Biochemist: The target is an IrrE N-terminal-like domain-containing protein from Brochothrix thermosphacta.

Target sequence: MDKIKQTALNIITKFQTNDPLKIIECLNIIIVYDDLGNSLDGFLQQVDKHFIIHVNTRKPPCPSVIAHELGHYFLHQSINHFKVSKSSLFFPLEIEQEANQFASELLLTDDMLYSMLESFHPYSIQELASHFELPVHLIELKLATLSKDDYPL

Starting nanobody, numbered sequentially: QVQLQESGGGLVQPGGSLRLSCAASGSISIVFAMGWYRQTPGNQRELVATIGRRGKTNYADSLKGRFTISRENAENTVYLQMNSLKPEDTAIYYCKYKALDRRLLLDDYWGQGTQVTVSS

Predicted complex (target, then binder):
């Protein structure tokens, strides 16, 4: 099993939810809503012992933003960039893709997707995104990740 | 491209049995669902049975107890065991897969069809 998927599944089991808002509440992570300009969706910041997730007020609300920053919280605290800057800002693309993978695994479990696709109802990728209320790119990433995994018999 | 090929069709007497199989070739990554449909002349294809990746089955109401769908996971192969065949089961049988190909395109695929004839 992929390491990032296993991390997300362990977190779902530990907190008995995949809802990012409930998870940040359990972790005592502070959420702040800011105008972050036109490009940035959000970021994770550490101030002393506290963690803050900033969410951009210029963009439509989306749980995937919080899930992405939770990915940084669980996966990337030990990265030199974060230890120095105390921020997820300006992470390289590879690290951002890991956080996106974490978000897709947290918000869209294998069970959720297989349950949806076990019938012959004709779902497009866009219809899956609408149904799960997720960005299209997270649906695509989930499918790509599944494509790479070996499936048990 | 993804191609599906049915086998196991043929001529059988009423009360007899046949086992259909469907195999996939080409650039398949994941098969989410497999199924069988059948078609008689002048009619639309009708559902016979479906099976999901996790083994959940669904059957047309009129066929429960006589037909059994099953799958072999490692080979993306689906089977239809047809018992107690009746003349009204005479049709072209098509397999259908819901699958992700290696280019990450999610789509439904149909087989070429296999004739089942139950002679009275």
């Amino acid at each position: 099993m992929d390491k990032i998927k296993q991390t997300a599944l362990n977190i779902i089991t530990k907190f008995q939810t995949n809802d990012p808002l409930k998870i940040i509440e359990c972790l005592n992570i502070i959420i702040v809503y800011d105008d972050l300009g036109n490009s940035l969706d959000g970021f994770l910041q550490q101030v002393d012992k506290h963690f803050i997730i900033h969410v951009n007020t210029r963009k439509p609300p989306c749980p995937s933003v919080i899930a992405h920053e939770l990915g940084h919280y669980f996966l990337h605290q030990s990265i030199n960039h974060f230890k120095v800057s105390k921020s997820s800002l300006f992470f390289p693309l590879e690290i951002e893709q890991e956080a996106n993978q974490f978000a897709s695994e947290l918000l869209l479990t294998d069970d959720m997707l297989y349950s949806m696709l076990e019938s012959f109802h004709p779902y497009s990728i866009q219809e899956l995104a609408s149904h799960f209320e997720l960005p299209v790119h997270l649906i695509e990433l989930k499918l790509a990740t599944l494509s790479k995994d070996d499936y048990p018999l | 491209q993804v191609q599906l090929q049915e086998s196991g069709g043929g001529l059988v007497q009423p009360g007899g049995s046949l086992r259909l199989s469907c195999a996939a070739s080409g650039s398949i990554s994941i098969v989410f669902a497999m199924g069988w449909y059948r078609q008689t002349p002048g009619n639309q294809r009708e559902l016979v049975a479906t099976i999901g990746r996790r083994g959940k089955t669904n059957y047309a109401d009129s066929l429960k107890g006589r037909f059994t769908i099953s799958r072999e996971n490692a080979e993306n192969t689906v089977y239809l065991q047809m018992n107690s065949l009746k003349p009204e089961d005479t049709a072209i049988y098509y397999c259908k897969y819901k699958a992700l190909d290696r280019r990450l395109l999610l789509d439904d695929y149909w087989g070429q069809g296999t004739q089942v004839t139950v002679s009275s």

Structural biologist: Every structure and outcome here is a computed prediction, with no binding measurements behind it.

Biochemist: What does A33S do in the nanobody's CDR1?

Structural biologist: A33 rests against target E118 and F120. The candidate ranks far worse. Serine keeps the E118 contact and hydrogen-bonds to the target's L117 backbone, but loses F120. A polar bond seems a poor trade for nonpolar contact with that ring.

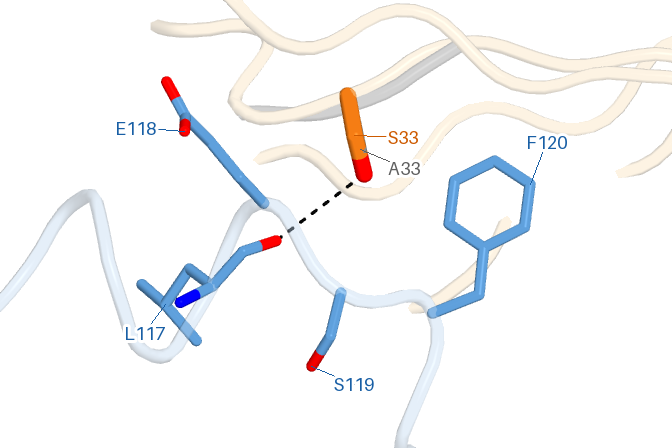
A33S beside target L117, E118 and F120, with the old side chain gray, the new one orange and target residues blue. These views use one predicted model apiece and draw its polar contacts as dashes; the text counts only contacts that most of the models share.

Biochemist: And R53K, in CDR2?

Structural biologist: R53 lies against target Y114. The ranking is essentially unchanged, so arginine stays. Lysine also reaches Y114, probably because both side chains offer the ring a hydrocarbon stem.

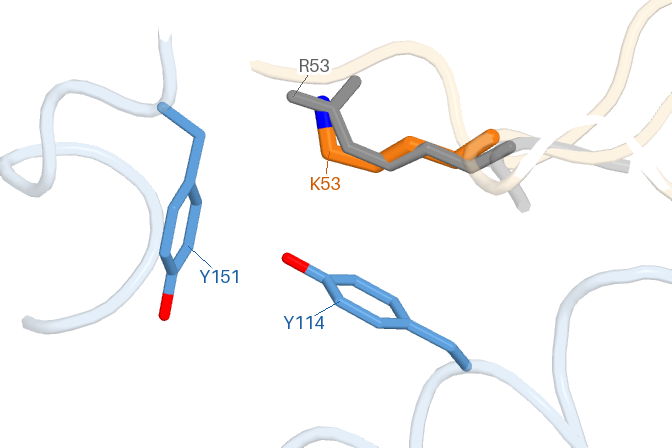
R53K with target Y114 and Y151.

Biochemist: What about G35L/R54V/K98F?

Structural biologist: G35 grazes target F120. R54 forms salt bridges with target D111 and E118, touches Y114 and hydrogen-bonds to S115. K98 contacts target L117 and F120 and bonds to the H121 backbone. This is a far poorer predicted binder. Leucine adds little, valine loses arginine's polar network, and phenylalanine lies against target L117, P122 and Y123. The missing polar bonds may matter, though no substitution is isolated.

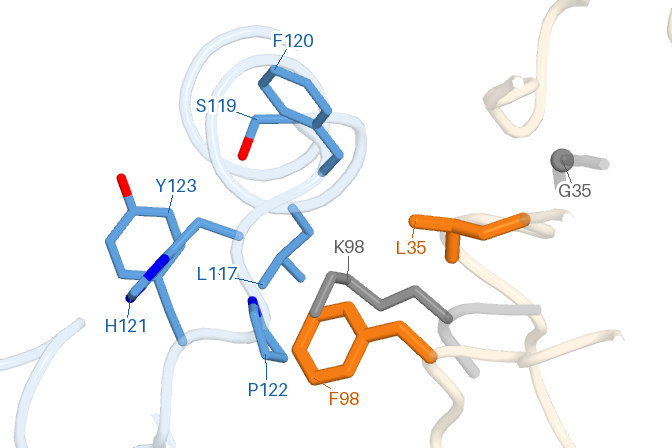
K98F and G35L near target L117, F120, P122 and Y123.

Biochemist: How does D108P fare in CDR3?

Structural biologist: D108 only brushes target F120. The substitution is computed to be unfavorable. Proline makes no lasting contact, and although binder K98 gains a backbone partner in target S119, hydrogen bonds to target S115 and S147 disappear. Proline may shift how the loop sits.

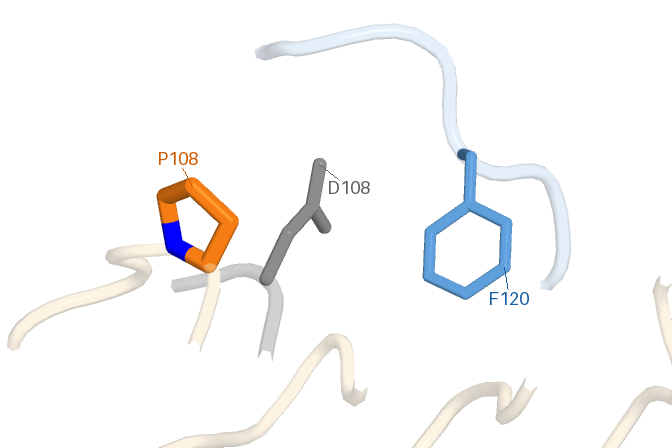
D108P beside target F120.

Biochemist: And Y97P?

Structural biologist: Y97 has marginal contact with target F120. The candidate ranks far worse, with no reliable placement on the target. Proline removes a backbone hydrogen-bond donor and may disrupt the strand leading into CDR3.

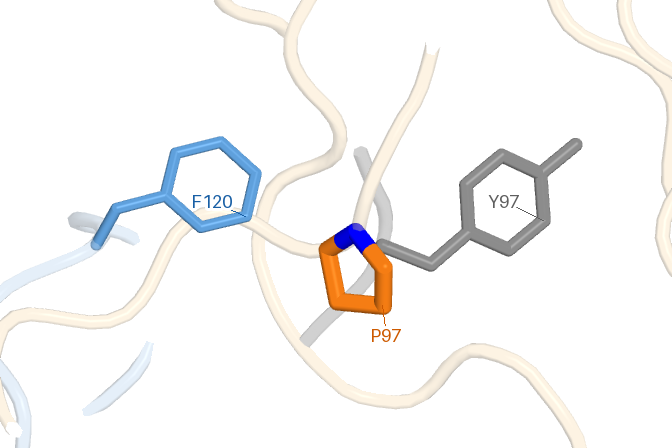
Y97P superimposed on the working design's pose, near target F120.

Biochemist: What happens with G52I?

Structural biologist: G52, in CDR2, skims target E118. This is expected to be a weaker binder. Isoleucine now presses on E118, but binder A33 loses that contact and binder R54 leaves target Y114. The added bulk seems to displace its neighbors.

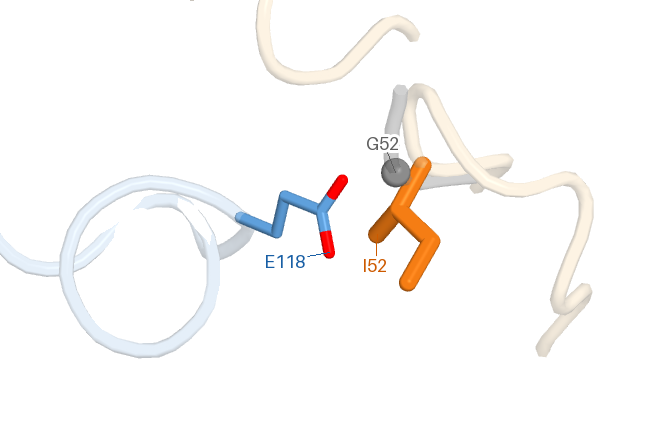
G52I beside target E118.

Biochemist: And L100I?

Structural biologist: L100, in CDR3, meets L143 on a target helix. The candidate ranks worse. Isoleucine still meets L143, and binder R53 gains a hydrogen bond to target Y114, so the contacts don't explain the drop.

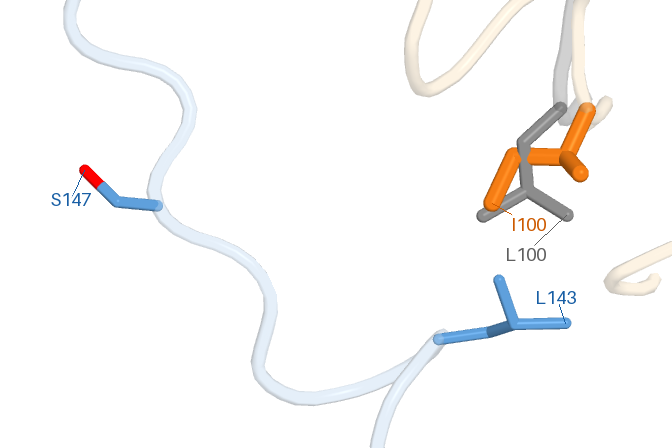
L100I with target L143 and S147.

Biochemist: What does K56Y/K96Y/K98Y do?

Structural biologist: K56 forms a salt bridge with target E118, while K96 and K98 both lean on target F120. The result is a poorer predicted binder. The bridge goes, binder Y96 only grazes target P122, and binder Y98 contacts target L117, P122 and Y123, bonding to the Y123 backbone. Binder L47 picks up target F120, but positions 33, 96 and 98 release it, which may outweigh the gains.

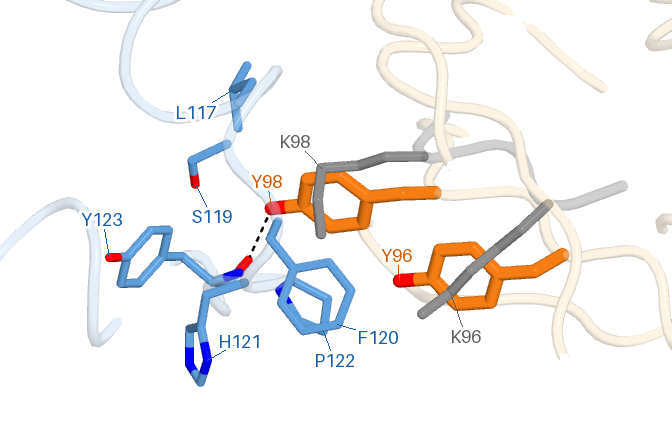
K98Y and K96Y near target L117, F120, P122 and Y123.

Biochemist: How about F32L?

Structural biologist: F32, in CDR1, sits against target Y114 and L117. The substitution is computed to be strongly unfavorable, and no dependable complex emerges. Leucine is hydrophobic too, so this helical patch probably needs the ring's broad surface.

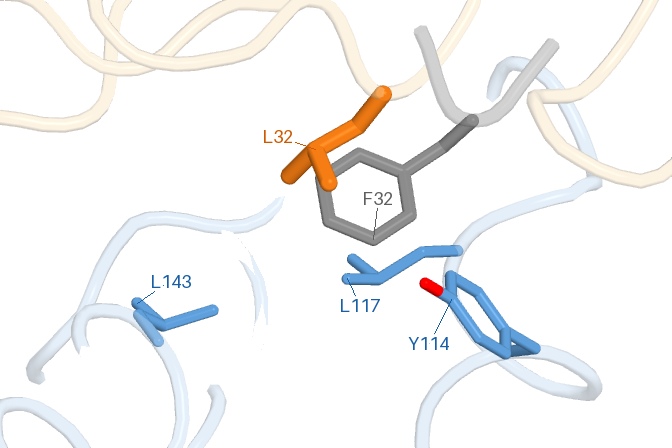
F32L with target Y114, L117 and L143.

Biochemist: And K98Q alone?

Structural biologist: K98 touches target L117 and F120 and bonds to the H121 backbone. This is expected to be a far weaker binder. Glutamine preserves all those contacts, so they offer no explanation. Positive charge might matter, since the phenylalanine and tyrosine variants also remove it.

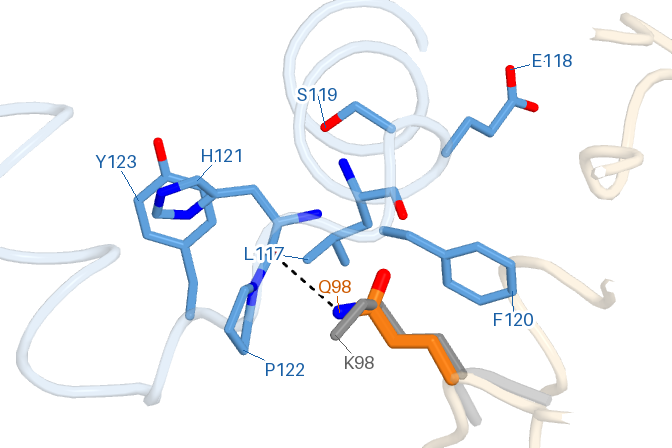
K98Q beside target L117, F120 and H121.

Biochemist: What about M34F?

Structural biologist: M34 hardly reaches target F120. The candidate ranks about level, and the starting sequence remains the working design. Phenylalanine is just as peripheral. Elsewhere, a hydrogen bond gained to target E118 may offset one lost to S147.

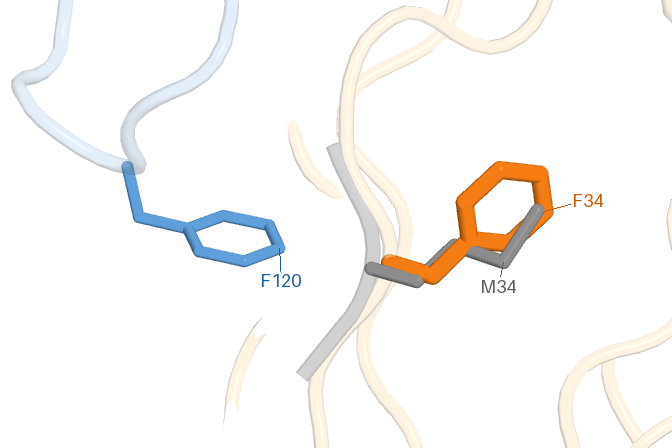
M34F near target F120.

Biochemist: What does A33I do?

Structural biologist: The alanine touches E118 and F120 in a target loop. This candidate ranks better and becomes the working design. Isoleucine keeps both contacts and adds S119, while binder R54 trades its bond to target S115 for closer engagement with E118. Given the serine result, a larger nonpolar side chain probably fills this spot better.

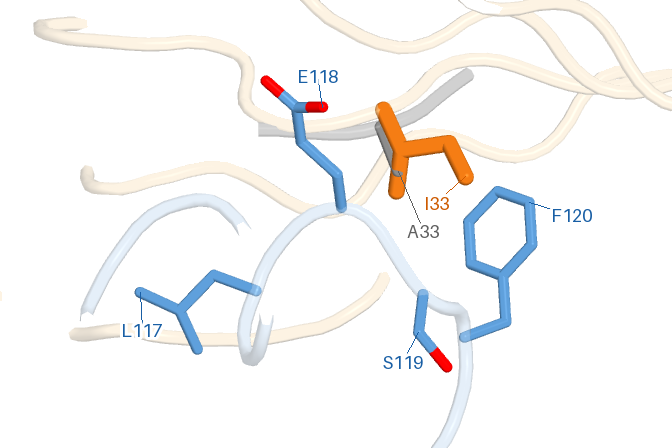
A33I against target E118, S119 and F120.

Biochemist: From there, what about S29L/L106Y/D108S?

Structural biologist: S29 now only brushes target S147, L106 contacts target L117 and I125, and D108 skims target F120. This is a far poorer predicted binder. The new leucine settles on S147, tyrosine keeps L117 but loses I125, and serine stays peripheral. Binder F32 also loses target L146. Disturbed hydrophobic packing is plausible, but no single substitution can be blamed.

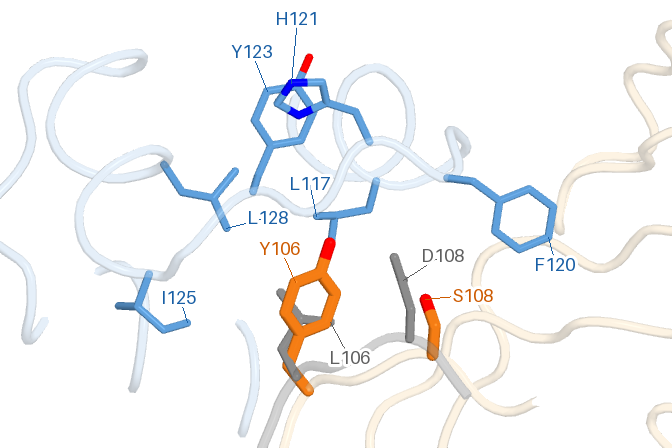
L106Y and D108S near target L117, F120 and I125.

Biochemist: And I33K/R102D/D108P?

Structural biologist: I33 covers target E118 through F120, R102 has no persistent partner, and D108 grazes target F120. The combination ranks worse. Lysine retains isoleucine's contacts, aspartate stays unengaged, and proline reaches target P122. Despite new hydrogen bonds elsewhere, binder T50, R54 and L104 lose packing against target F120, E118 and A144, respectively. D108P, unfavorable alone earlier, may contribute.

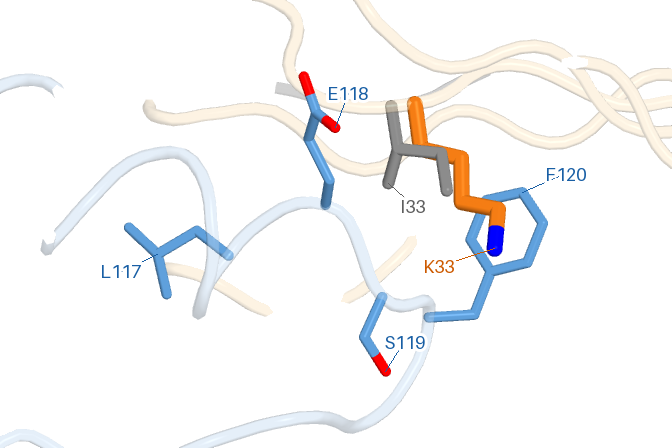
I33K beside target E118, S119 and F120.

Biochemist: How does G35N/G52L/L100Y fare?

Structural biologist: The glycines lightly touch target F120 and E118, respectively, and L100 meets target L143. The set is computed to be highly unfavorable, leaving the nanobody's placement uncertain. Every substitution adds bulk, so crowding is one possible cause.

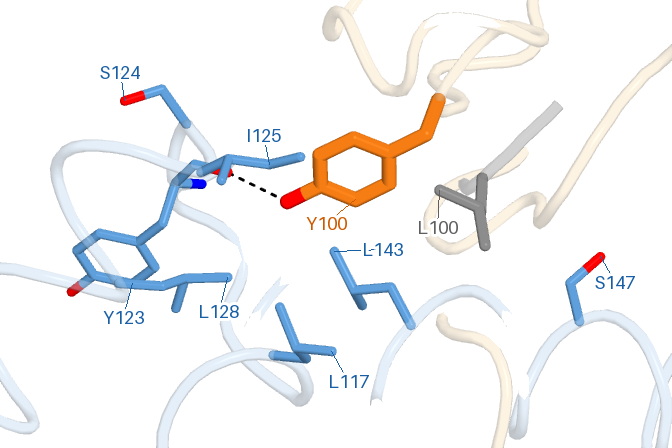
L100Y with target L117, I125, L128 and L143.

Biochemist: What about V31I/R53I/K56T?

Structural biologist: R53 rests on target Y114, while neither V31 nor K56 holds a stable contact in the working design. The candidate is a better predicted binder, and all three substitutions carry forward. Binder I53 contacts target Y114 and E118, with a backbone hydrogen bond to the latter, while I31 and T56 remain unengaged. Binder R54 regains target S115, and binder I30 leaves target S147. A closer CDR2 fit may explain the gain, though the substitutions' effects can't be separated.

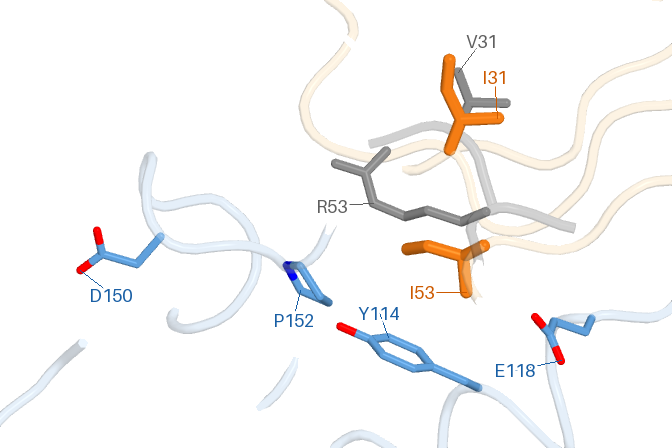
R53I and V31I with target Y114, E118, D150 and P152.

Biochemist: And I33H/G55F/L100H?

Structural biologist: I33 spans target E118 through F120, G55 just reaches target E118, and L100 sits on target L143. The candidate ranks far worse and has no trustworthy docked arrangement. Histidines may be too polar for these sites, or phenylalanine may strain the CDR2 turn.

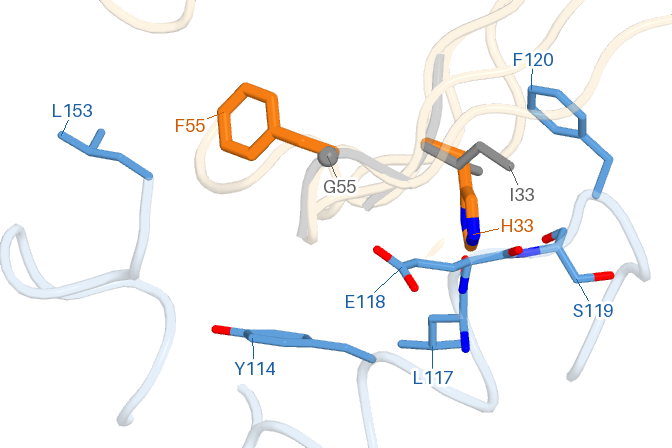
I33H and G55F superimposed on the working design's pose, near target Y114, E118 and F120.

Biochemist: Which design is best overall?

Structural biologist: The one carrying V31I/A33I/R53I/K56T. It ranks far better than the start, and its interface is predicted with confidence.

Final sequence: QVQLQESGGGLVQPGGSLRLSCAASGSISIIFIMGWYRQTPGNQRELVATIGIRGTTNYADSLKGRFTISRENAENTVYLQMNSLKPEDTAIYYCKYKALDRRLLLDDYWGQGTQVTVSS

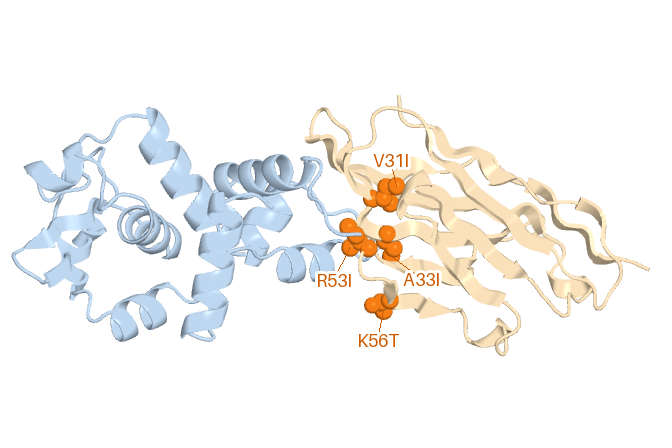
The final complex, with the target pale blue, the binder pale orange and side chains differing from the start as orange spheres.

Biochemist: So what does this target want from a binder?

Structural biologist: The predictions favor nonpolar cover from target Y114 to F120: an aromatic ring at binder position 32, isoleucine at 33, and a hydrocarbon surface at 53. Binder Y37, T50 and K96 gather around target F120, while leucines at binder positions 100, 104 and 106 meet target L143, A144 and L117. They also favor lysine at binder position 98 and, less certainly, arginine at 54 to pair with target D111 and E118.

They disfavor serine at binder position 33, proline at 97 or 108, and added bulk at 52. Even the mild-looking F32L, K98Q and L100I are computed to be unfavorable, and the latter two show that preserving contacts need not preserve predicted binding.